User: How does a small helical protein grip a surface of loops and strand edges where arginines and acidic side chains lie beside aromatic rings and prolines? The target is a cupredoxin domain-containing protein from Betaproteobacteria, and the binder is a 71-residue minibinder.

Target sequence: MIMQRIHAFLVPLLLTASLAVANGPAATAGPAVEVLIEEYKFKPADLKIKAGTTVKWVNKERRTSHSVLFTGPGGFESARFFPDESYSRKFDKPGIYPYTCGPHPEMLGKIEVVD

Starting binder: SIAEAVEALQALARENGLPPDDGPDVAYMIQHPEEGIAFYERMIRDDREDREEFRALYRLYLRVLRALAAA

Folding the sequences together gives this model.
Amino acid sequence: MIMQRIHAFLVPLLLTASLAVANGPAATAGPAVEVLIEEYKFKPADLKIKAGTTVKWVNKERRTSHSVLFTGPGGFESARFFPDESYSRKFDKPGIYPYTCGPHPEMLGKIEVVD
Amino acid sequence: SIAEAVEALQALARENGLPPDDGPDVAYMIQHPEEGIAFYERMIRDDREDREEFRALYRLYLRVLRALAAA
């Protein structure tokens, strides 16, 4: 048992170390851009980003949960996120991505993704 | 129905002199009681307390959500 644990630990460690060097983690992601949600508003409501950018919606309400519902073709709704929780999406394709909060359709936002 | 459950909960809060929560939010938590439980427990634990009426509301909703999760 002990010999098998040591052997398995050493072998994966050596392999992962080699792969980790080849797969440099943070090199593929830019910094996240935050959209704050408070007072039933997306702040900023209109956001322009480069392709490859991750947008992070942060719920700053006192008591209300929200979601992000993308209303364009092929759209979807995020899971609900509560105060101090967040939802993130990476945008790889240029385009206009209008969205709302699912339970609060009067809350309007838009992501513009450019090359 | 979800709509009937939401109205019952909001009426219960008002009958106890507590400010009811957002209707769509209550509807969501009735459908996902474990998420609602976790949220209200965090609100009480993290001293987001501000006023006793809000903590009383959180405790009221926790009682209902825990019963729903146990069913």

Expert: It has to complement a mixed surface, covering nonpolar patches without leaving buried polar groups short of partners. The site includes target Y40, R62 to S65, R80, F82 to E85, P103 and H104. All structures and outcomes here come from computation, and none is a measurement. Each variant is compared with the baseline, the best design so far.

User: Binder R42, in helix 3, hydrogen-bonds to the backbone of target P83 and forms a salt bridge with target E85. Is binding lost with R42L?

Expert: Yes, predicted binding declines, and the binder has no reliable placement. Leucine can supply neither the hydrogen bond nor the charge, which probably explains the loss.

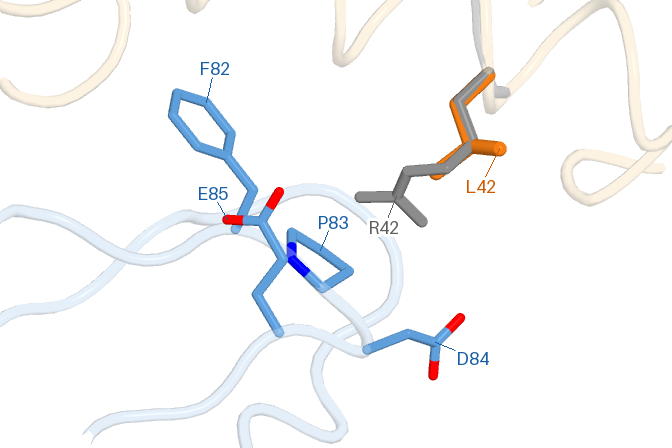
R42L laid onto the earlier pose beside target P83 and E85, with the old side chain gray, the new one orange and target residues blue. Throughout, dashed lines are the polar contacts of just the one model drawn; the text goes by what most predictions agree on, which may be fewer bonds.

User: Binder D50 sits in a loop and has no lasting contact with the target. Assess whether D50N damages binding.

Expert: It doesn't; predicted binding is stable. N50 also stays clear of the target, so this charge seems dispensable. Elsewhere, the backbone of binder P20 gains a hydrogen bond to target R63, without evident benefit.

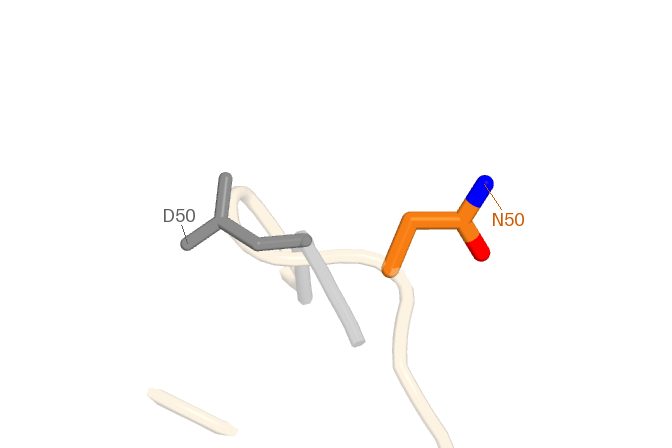
D50N, with the old binder laid onto the new pose and no target residue near enough to draw.

User: Binder F39, in helix 3, rests against target R63, F82 and P83. State how F39M alters the interaction.

Expert: The predicted interaction is essentially unaltered. M39 keeps only the contact with F82, so a flexible nonpolar side chain apparently serves about as well as the ring.

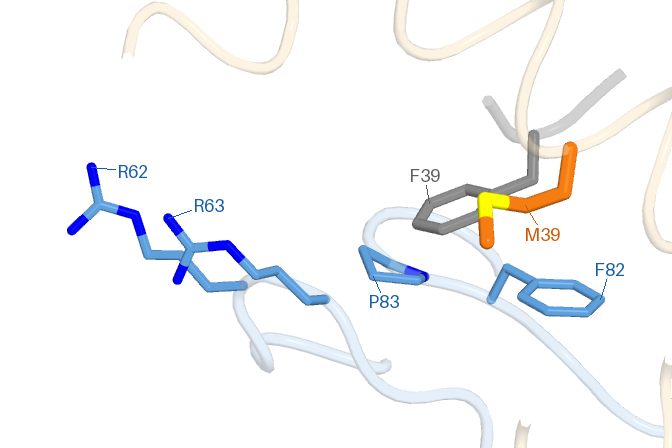
F39M beside target R63, F82 and P83.

User: Binder D22, in a loop, hydrogen-bonds to target Y40 and H104. Verdict on D22A?

Expert: Neutral, in the prediction, although A22 has no persistent target contact. Those hydrogen bonds may gain little over the ones the same groups could make with water.

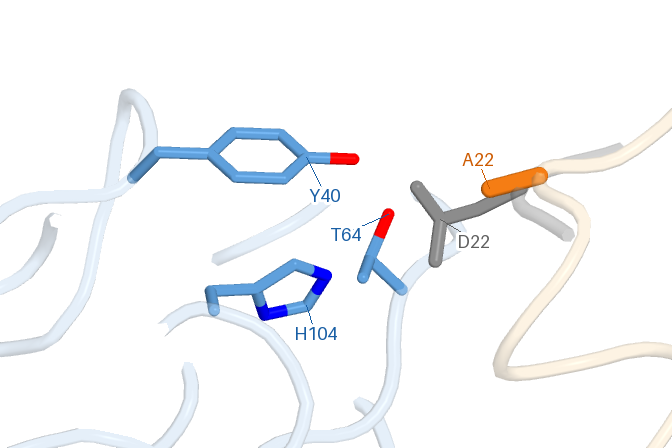
D22A beside target Y40, T64 and H104.

User: Binder R48, also in a loop, forms a salt bridge with target D84. Is binding lost with R48D?

Expert: No, it's predicted to be preserved. D48 makes no regular contact with the target. Since even a charge reversal is tolerated, the bridge probably contributes little.

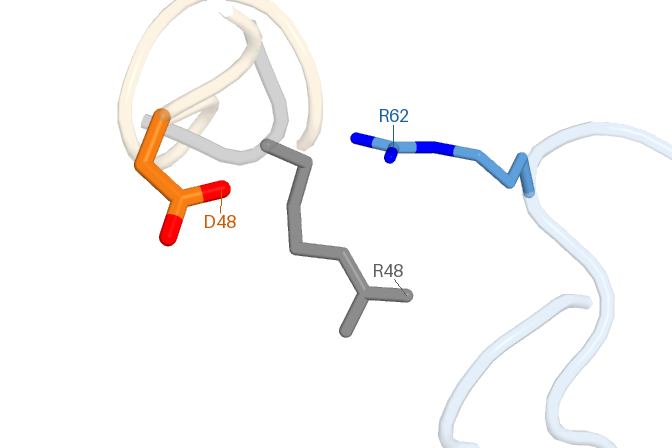
R48D near target R62, with the old binder laid onto the new pose.

User: Binder P19 is a loop residue that doesn't consistently touch the target. Assess whether P19L damages binding.

Expert: It does; predicted binding suffers, and the complex has no dependable arrangement. Contacts don't explain this. Proline restricts the backbone, so it may hold the loop in a useful shape.

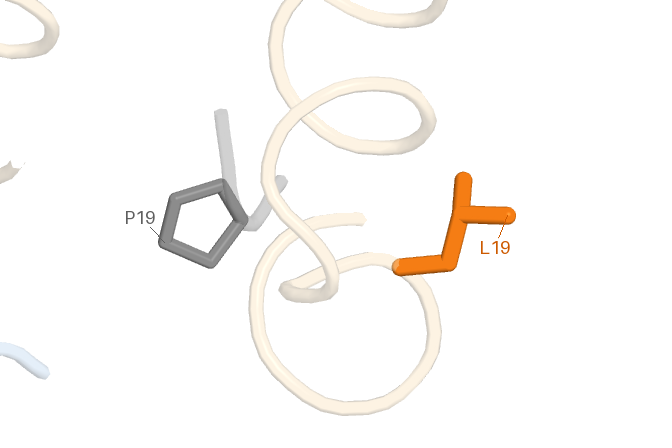
P19L laid onto the earlier pose, with no target residue near enough to draw.

User: State how R42I alters the interaction, given the arginine's links to the target's P83 backbone and E85.

Expert: The predicted interaction is greatly diminished, with the binder's position left uncertain. Like leucine, isoleucine offers these polar partners nothing. Its branching near the backbone may also suit the helix less well.

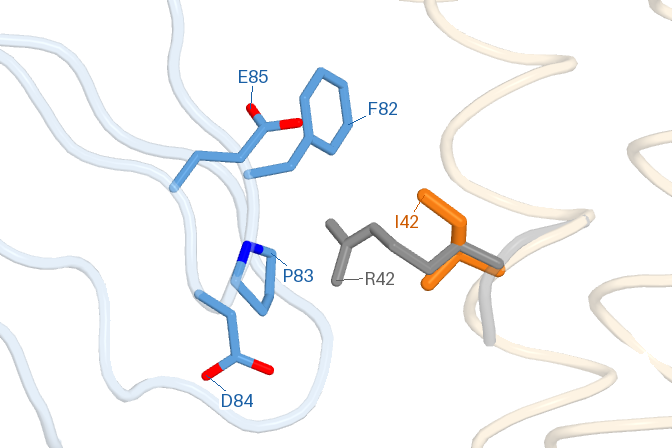
R42I laid onto the earlier pose beside target P83 and E85.

User: Verdict on R48I, which replaces the binder's salt-bridge partner for target D84?

Expert: Neutral as modelled, though the binder shifts. I48 lies against target F82 and P83. Binder P24 now meets target Y40, binder Y28 meets target P103, and binder D25 trades a hydrogen bond with target S65 for one with H104. Binder D22 loses its bonds to target Y40 and H104. The gains and losses seem to cancel, and the starting design remains the baseline.

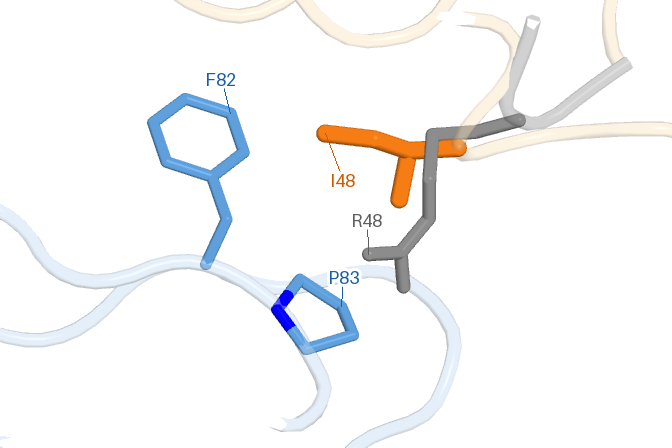
R48I beside target F82 and P83, with the old binder laid onto the new pose.

User: Binder P24, in helix 2, sits against target P103. Is binding lost with P24E?

Expert: No, predicted binding holds. E24 still touches P103, so the proline ring appears unnecessary for that contact, and the added charge brings no evident advantage.

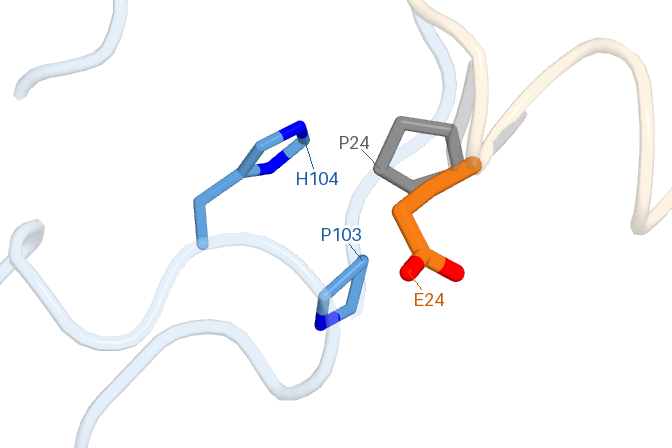
P24E beside target P103 and H104.

User: Assess whether R42E damages binding. It replaces the binder arginine that reaches target P83 and E85.

Expert: It does; predicted binding suffers severely, and no trustworthy complex emerges. Glutamate cannot donate a hydrogen bond to the P83 carbonyl, and it would probably repel E85 and nearby D84.

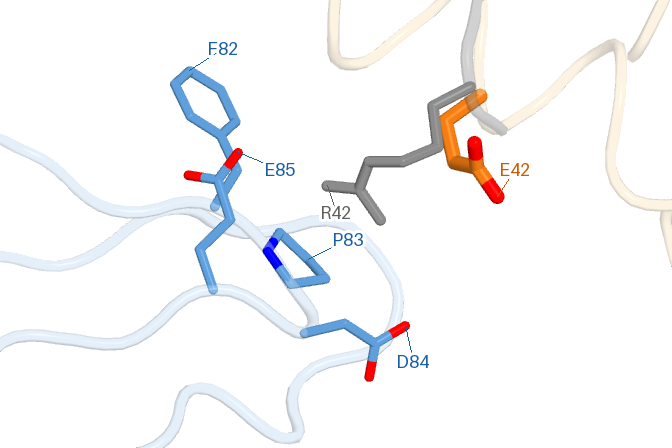
R42E laid onto the earlier pose beside target P83, D84 and E85.

User: Binder D25, in helix 2, nestles against target S65, hydrogen-bonds to its side chain and backbone, and forms a salt bridge with target R80. State how D25R alters the interaction.

Expert: The predicted interaction is sharply diminished, and the binder finds no convincing position. Arginine is probably too long for the close fit at S65, and it would bring a positive charge toward R80.

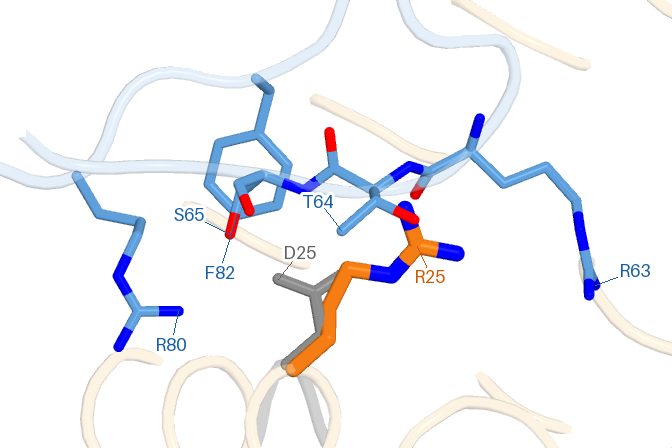
D25R laid onto the earlier pose beside target R63, S65 and R80.

User: Verdict on R42N, putting a neutral amide in place of the binder's link to target P83 and E85?

Expert: Detrimental in the prediction, again without a reliable placement. Asparagine can donate hydrogen bonds, but it is short and uncharged. Polarity alone seems insufficient here.

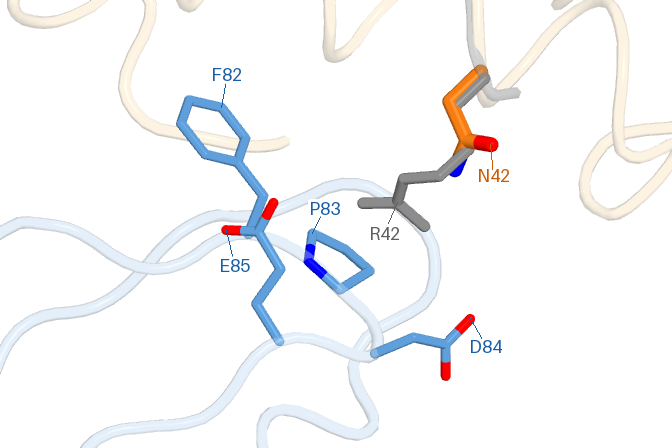
R42N laid onto the earlier pose beside target P83 and E85.

User: Binder Y28, in helix 2, lies against target R80 and F82. Is binding lost with Y28L?

Expert: Yes, predicted binding declines steeply, and the docking becomes uncertain. A flat aromatic ring can pair with both an arginine's guanidinium group and a phenylalanine, and the smaller, branched leucine probably cannot cover that surface.

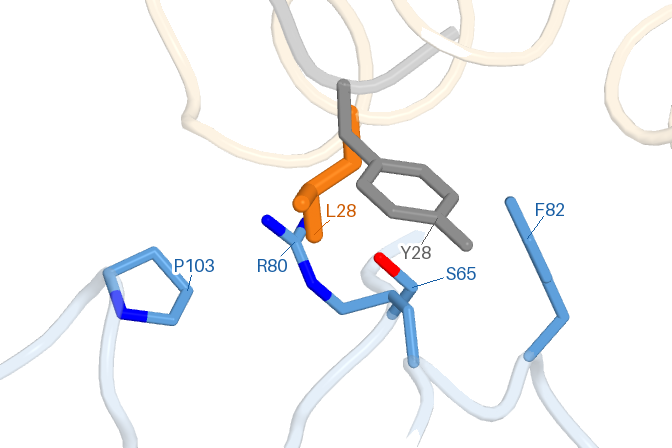
Y28L laid onto the earlier pose beside target R80 and F82.

User: Assess whether P24A damages binding, given that the binder's proline contacts target P103.

Expert: It doesn't; predicted binding improves, and this variant becomes the baseline. A24 only grazes target R80 and P103, so the contacts don't account for the gain. Since glutamate gave no benefit, removing proline seems not to be enough. Alanine's small size may let the helix settle better.

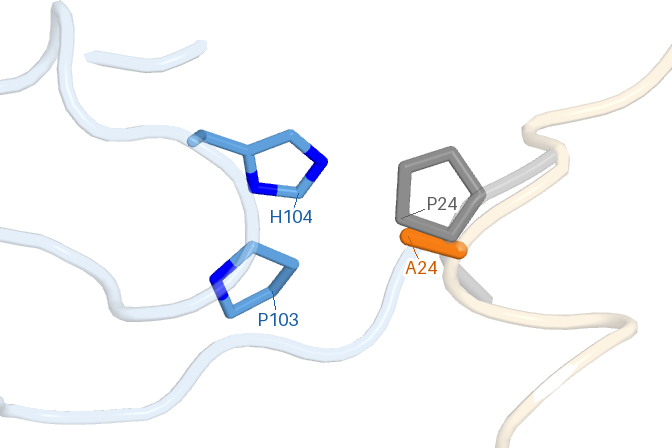
P24A beside target P103 and H104.

User: In this baseline, binder D25 touches target T64 and S65, hydrogen-bonds to the S65 side chain and backbone, and pairs with target R80. State how D25T alters the interaction.

Expert: The predicted interaction is enhanced, and P24A/D25T becomes the baseline. T25 gives up the salt bridge but keeps the T64 contact and the hydrogen bonds to S65. Target R63 also changes partners: it gains a hydrogen bond to the backbone of binder P19 and a close-fitting salt bridge with binder D21, while losing its bridge to binder E49 and its proximity to the like-charged binder R51.

Taken with D25R, this suggests that the position needs a compact hydrogen-bonding group more than a negative charge. The rearrangement around R63 may contribute too.

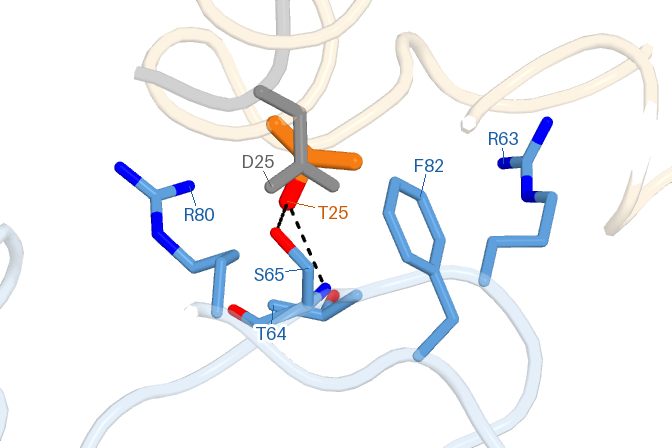
D25T beside target R63, T64, S65 and R80.

User: Binder P20, in the loop before helix 2, only brushes target R63. Verdict on P20E?

Expert: Strongly detrimental, as predicted binding goes. E20 has no lasting target contact. Binder A24 gains a backbone hydrogen bond to target R80 and settles against P103, but binder P19 loses its backbone bond to target R63, and binder D22 no longer rests on target Y40. The proline may help by shaping the loop for its neighbours.

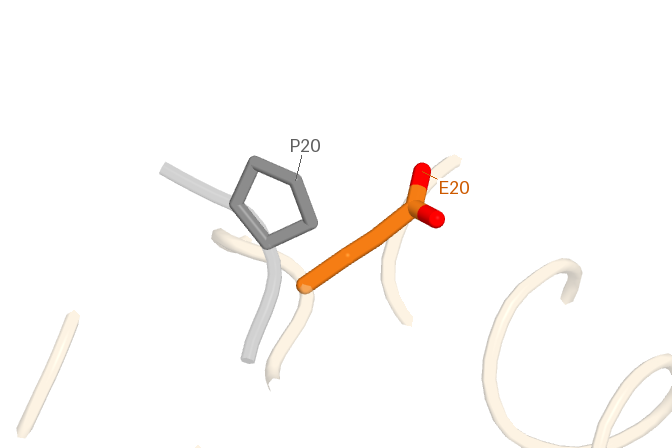
P20E, with no target residue near enough to draw.

User: Binder R42 still engages the target's P83 backbone and E85. Is binding lost with R42Y?

Expert: Yes, predicted binding falls far below the baseline, with no credible placement. Tyrosine is long and can donate a hydrogen bond, but its rigid, uncharged ring probably cannot satisfy the same partners.

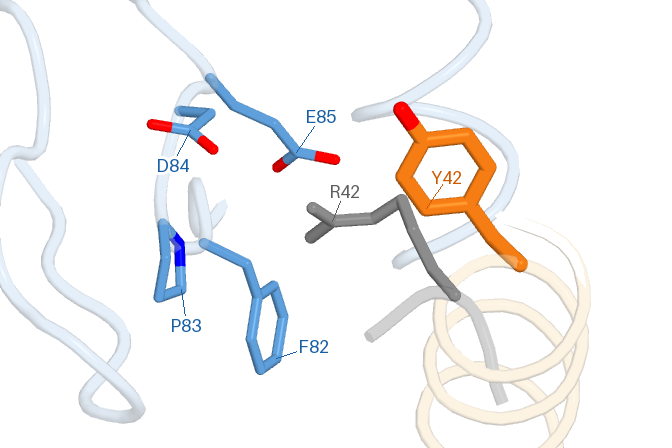
R42Y laid onto the earlier pose beside target P83 and E85.

User: Which design comes out best, and what does this target want from a binder?

Expert: The best is P24A/D25T, with a confidently modelled interface and predicted binding far better than the starting design's.

Final binder: SIAEAVEALQALARENGLPPDDGATVAYMIQHPEEGIAFYERMIRDDREDREEFRALYRLYLRVLRALAAA

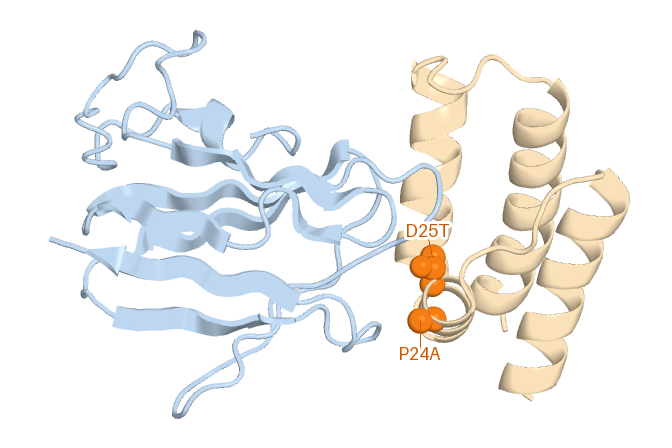
The whole final complex, with the target pale blue, the binder pale orange and the side chains changed by P24A/D25T as orange spheres.

The predictions favor arginine at binder position 42, where its reach, charge and hydrogen-bond donors suit the target's P83 backbone and E85. They favor an aromatic ring at 28 against target R80 and F82, a compact hydrogen-bonding residue such as threonine at 25 facing target T64 and S65, and a small alanine at 24. They also favor keeping the prolines at 19 and 20, probably to shape the loop that meets target R63.

Binder positions 22, 39, 48 and 50 look more forgiving, at least in the starting design, so a visible hydrogen bond or salt bridge need not be an essential one. Binder M29 against target F82, and F54 and Y58 against target R63, also line the interface but are untested. The predictions argue against leucine at 28, a long positive side chain at 25, and nonpolar, acidic, short polar or aromatic replacements for R42.